The binder covered a patch of β-strands and adjoining loops, rich in aromatic and charged side chains, on the AraC-type arabinose-binding/dimerisation domain-containing protein of Oenococcus oeni. All structures and outcomes described here were computed, and none rests on a binding measurement.

Target sequence: MNFYSVILEKTVLFYKGGEFTAHENWKHKRMFHKGDYEIILCVKGPIYIQLDQEQYVINAGEVLLIPPFINFFGYKNSTQGVDFYWLHFFQDSKNQKLISKKVI

Starting 72-residue minibinder: MKVYRLRTPNGREFRVIARNADEAARLLAELLVEERRANGVDVTDEEVAELIEEIRRKLEASPDGTVERPLN

The binder's second strand formed backbone hydrogen bonds with target G17, E19, T21 and H23, while its first helix lay against target K16, K29 and W86. Each candidate carried mutations in the binder and was compared with the template, meaning the best design up to that point.

V16S changed a second-strand valine that rested against target W86. Predicted binding was weaker. The candidate could not be placed reliably on the target, but a small polar serine was presumably a poor partner for the indole ring.

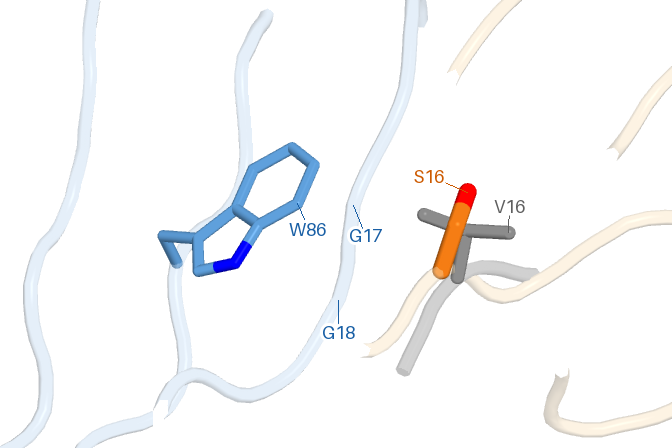
V16S is shown with the old side chain in gray, the new one in orange and target G17, G18 and W86 in blue. In every panel, a dashed line is a polar contact in that particular model; the discussion ignores those that don't recur across predictions.

E13T altered a residue of the same strand whose backbone was hydrogen-bonded to target T21. Computed binding stayed about level, and the mutation was not kept. Threonine preserved that bond, which requires no particular side chain, although binder E35 lost contact with target K29.

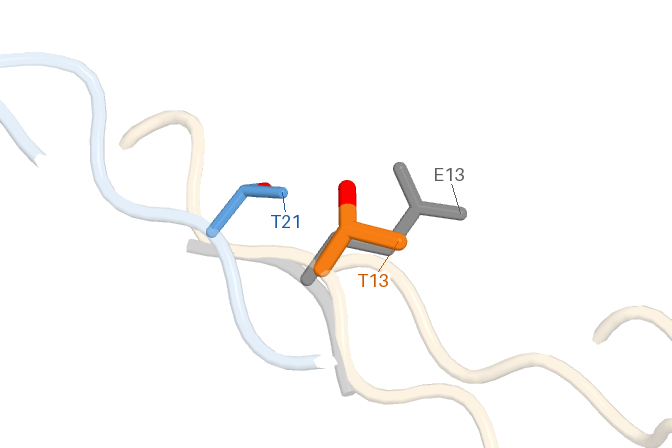
E13T is shown beside target T21.

In the first helix, E30W replaced a glutamate that formed a salt bridge with target K16. The modelled interaction got weaker. No dependable pose emerged; the loss of a charge complementary to the lysine, or the added bulk, may have been responsible.

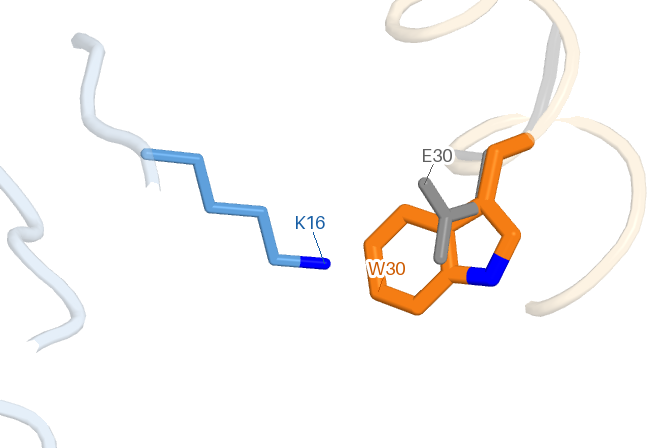
E30W is shown near target K16, with the candidate laid onto the template's pose.

R12Y exchanged a second-strand arginine that lay against target F20 and A22. Computed binding went up sharply, and this candidate became the template. Tyrosine kept both contacts and also reached target W26, suggesting that an aromatic ring suited this nonpolar cluster better than a flexible, charged chain. In the helix, binder E34 gained a contact with target K29, and binder E35 formed a salt bridge to the same lysine.

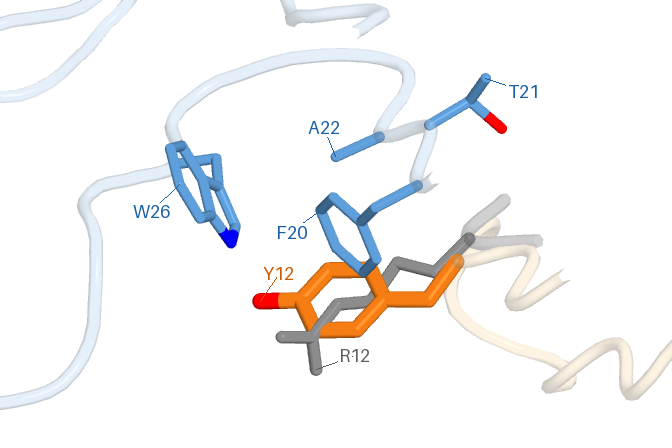
R12Y is shown with target F20, T21, A22 and W26.

F14R/V16T changed two strand residues that touched target F20 and W86, respectively. The pair weakened predicted binding. Arginine still lay against F20, whereas threonine traded the W86 contact for a hydrogen bond to the backbone of target G17, and binder E35 lost its salt bridge with target K29. Poorer nonpolar coverage of the target's rings was a plausible cause, though the two mutations could not be separated.

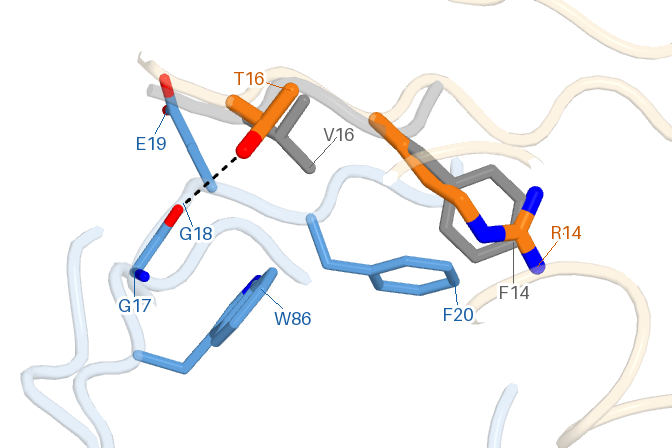
F14R/V16T is shown with target G17, G18, E19, F20 and W86.

F14W, on its own, replaced the phenylalanine that met target F20. The modelled interaction got stronger, and the mutation was carried forward. Tryptophan touched the same residue and acquired no new partner, so the contacts did not account for the gain.

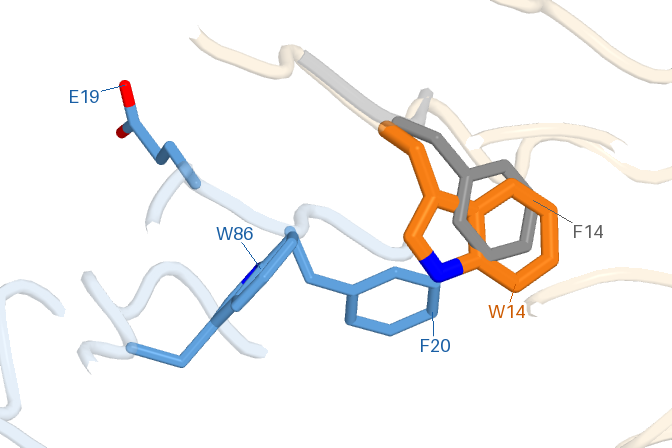
F14W is shown with target E19, F20 and W86.

D42E/N72R involved two binder loop residues, neither in steady contact with the target. Predicted binding was much weaker. The new side chains formed no lasting contacts either, leaving the loss unexplained and attributable to neither mutation alone.

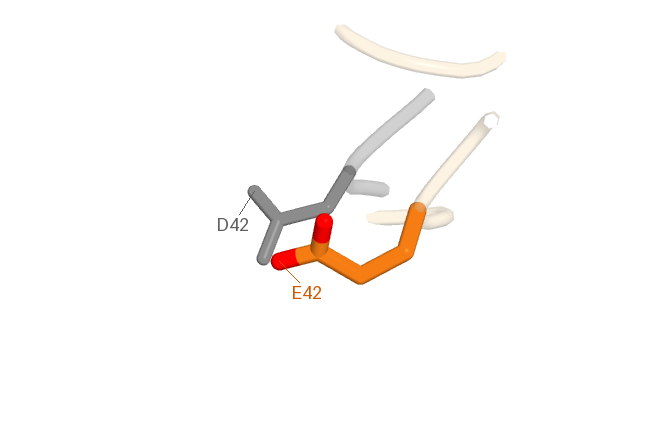
D42E is shown, with no target residue close enough to be drawn.

E13T was next made in the template carrying R12Y/F14W, where the glutamate's backbone still paired with target T21. Computed binding went down steeply. The backbone bond survived, and binder E34 lost contact with target M31, a change that hardly explained so large a drop. A mutation tolerated in one background thus proved costly in a closely related one.

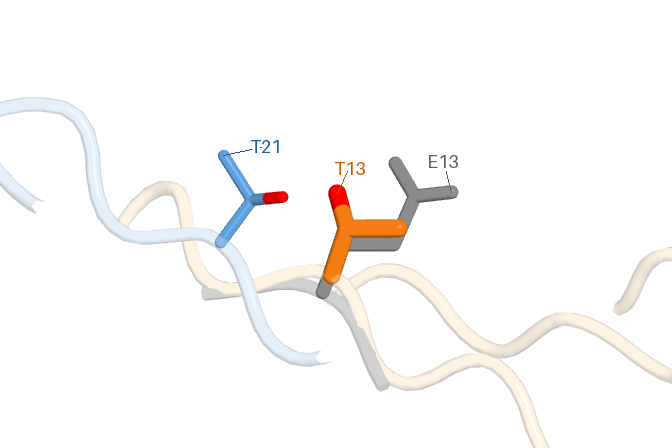
E13T is shown next to target T21.

A38W put a large ring in place of a first-helix alanine that touched target K29. The modelled interaction became far weaker. Tryptophan contacted target K29 and R30, but binder E34 no longer rested against target M31, nor binder E35 against K29. The extra bulk probably disturbed the fit of the helix along this loop.

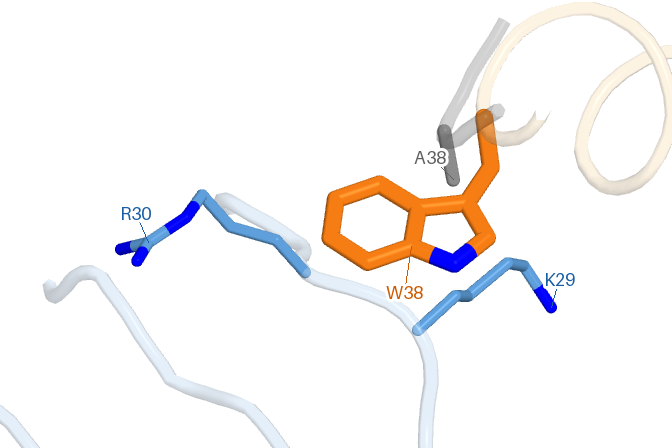
A38W is shown with target K29 and R30.

P9D/I17L combined a loop proline lacking any steady target contact with a strand isoleucine that both touched target G17 and shared a backbone hydrogen bond with it. Predicted binding was stronger, and both mutations entered the template. Leucine retained only the hydrogen bond, and aspartate found no stable partner. The contacts offered no clear reason for the gain, and neither mutation could be credited separately.

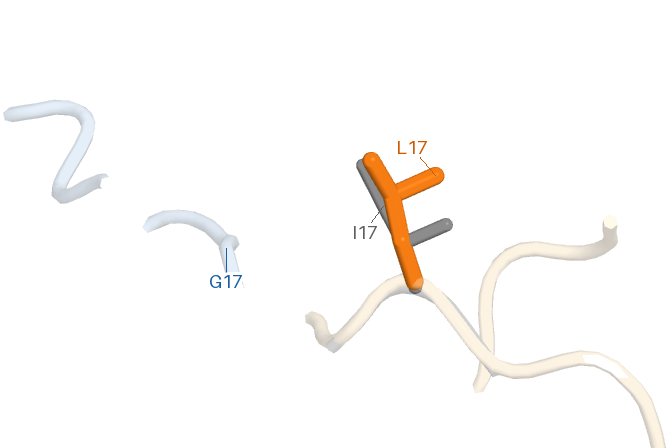
I17L is shown beside target G17.

E35P removed a helix glutamate that lay against target K29 and formed a salt bridge with it. Computed binding went down. Proline touched target K29 and M31, and neighbouring contacts shifted: binder E30 hydrogen-bonded to target Y15, binder E34 left K29 for a salt bridge with target K16, and binder A38 moved from K29 to M31. These gains apparently did not offset the lost charge pair or proline's tendency to distort a helix.

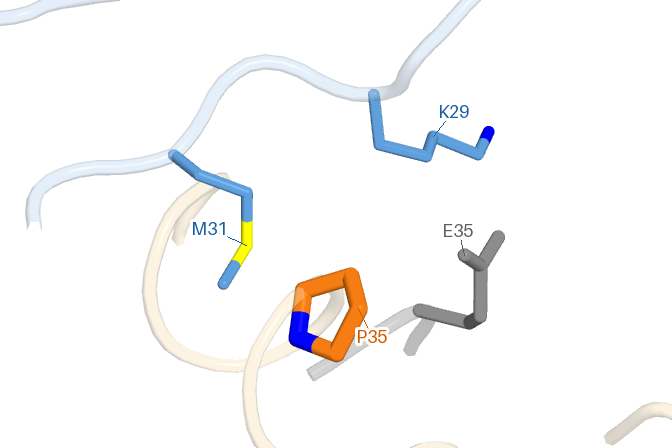
E35P is shown with target K29 and M31, with the template laid onto the candidate's pose.

E13L placed leucine at the strand position paired with target T21. Predicted binding was essentially unchanged, and the template kept its glutamate. The backbone hydrogen bond persisted, consistent with a contact that did not depend on the side chain's charge.

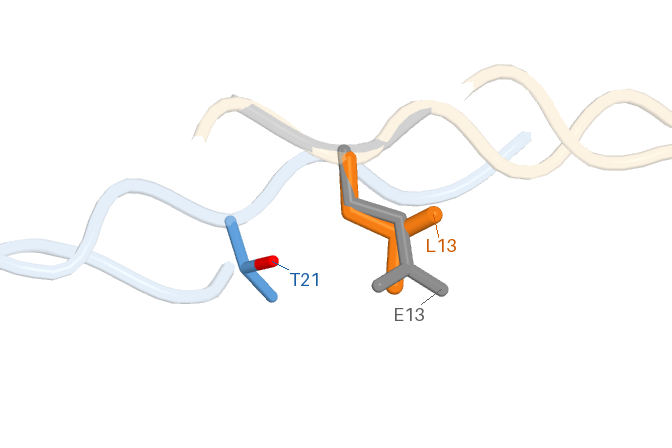
E13L is shown beside target T21.

Y12R restored the starting arginine where tyrosine contacted target F20, A22 and W26. The reversal weakened the modelled interaction. Arginine held on to F20 and A22 but not W26, supporting the inference that reaching this tryptophan mattered.

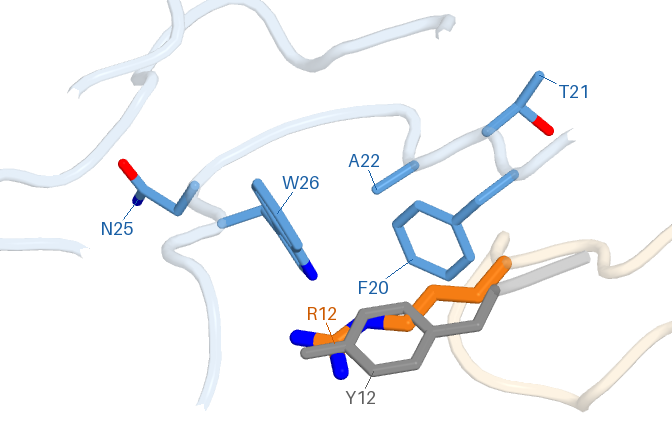
Y12R is shown with target F20, T21, A22, N25 and W26.

E34Q neutralised a helix glutamate lying against target K29 and M31. Computed binding held roughly steady, and the mutation was not adopted. Glutamine made the same contacts, so shape seemed to count for more than charge here.

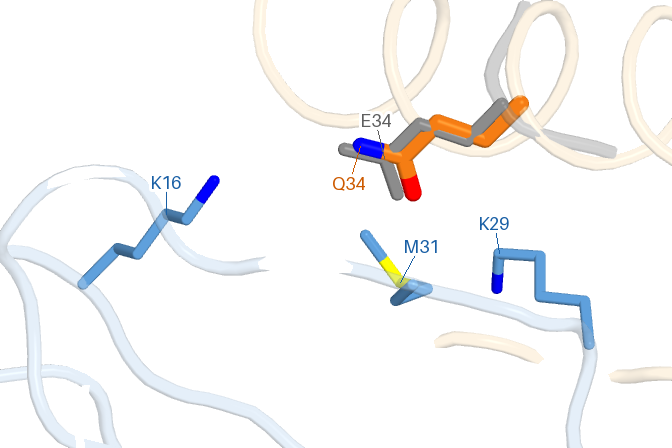
E34Q is shown with target K16, K29 and M31.

Y12S substituted serine for the tyrosine spanning target F20, A22 and W26. Weaker predicted binding followed. Serine touched only F20, and a hydroxyl without the ring was probably too short to cover the cluster.

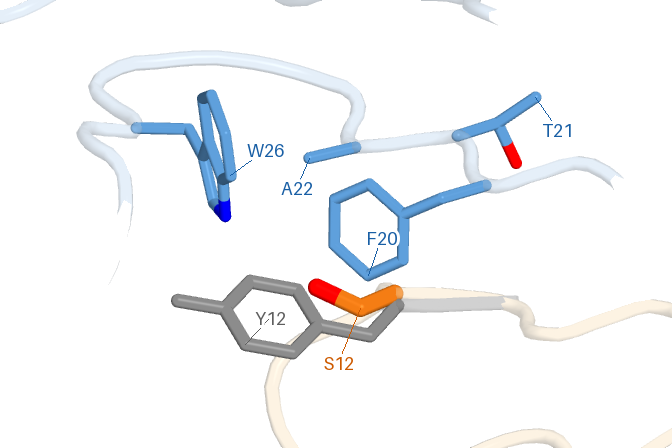
Y12S is shown with target F20, T21, A22 and W26.

W14S replaced the strand tryptophan resting on target F20. The modelled interaction was about as strong as before, and the template was retained. Serine only grazed target E19 and F20, and binder E35 no longer lay closely against target K29. The contacts did not explain this tolerance, which argued against attributing the earlier F14W gain simply to a larger ring.

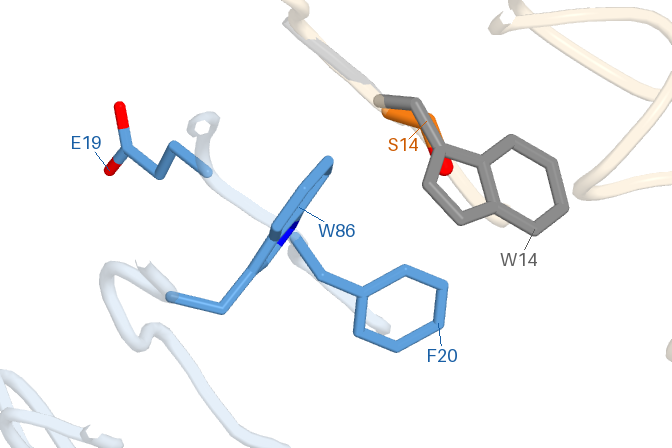
W14S is shown with target E19, F20 and W86.

The best design overall carried P9D/R12Y/F14W/I17L. Its predicted binding was far stronger than that of the starting design, and its interface was modelled with confidence.

Final sequence: MKVYRLRTDNGYEWRVLARNADEAARLLAELLVEERRANGVDVTDEEVAELIEEIRRKLEASPDGTVERPLN

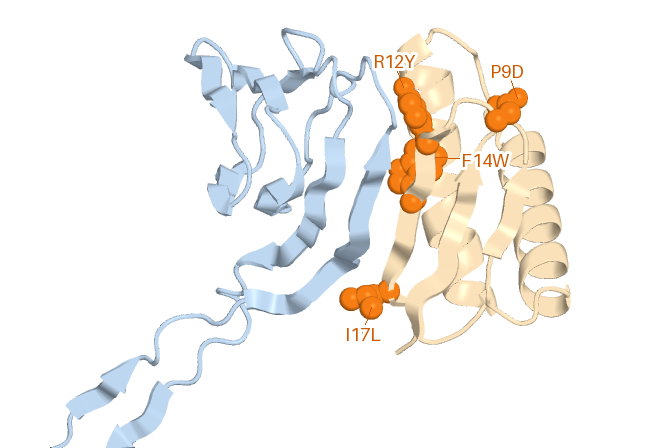
The whole final complex is shown with the target in pale blue, the binder in pale orange and the side chains that differ from the start as orange spheres.

Taken together, the predictions favored a binder strand whose positions 13, 15 and 17 paired through the backbone with target T21, E19 and G17. The clearest side-chain preference was for tyrosine at binder position 12, where it spanned target F20, A22 and W26 as arginine and serine did not. A nonpolar residue such as valine was preferred at position 16, against target W86. Tryptophan outperformed phenylalanine at position 14, although serine did about as well as tryptophan, and binder D9 and L17 were supported only as a pair. Binder R15, L27 and L31 contacted target E19, K16 and W86, respectively, but were never varied.

Along the binder helix, the predictions favored glutamates at positions 30 and 35, opposite target K16 and K29, and a small residue at position 38, while position 34 accepted glutamate or glutamine. They disfavored tryptophan at positions 30 and 38, proline at 35 and serine at 16. E13T was unfavorable once R12Y/F14W was present, as was the loop pair D42E/N72R, so neither a preserved backbone bond nor a lack of target contact ensured that a mutation left predicted binding intact.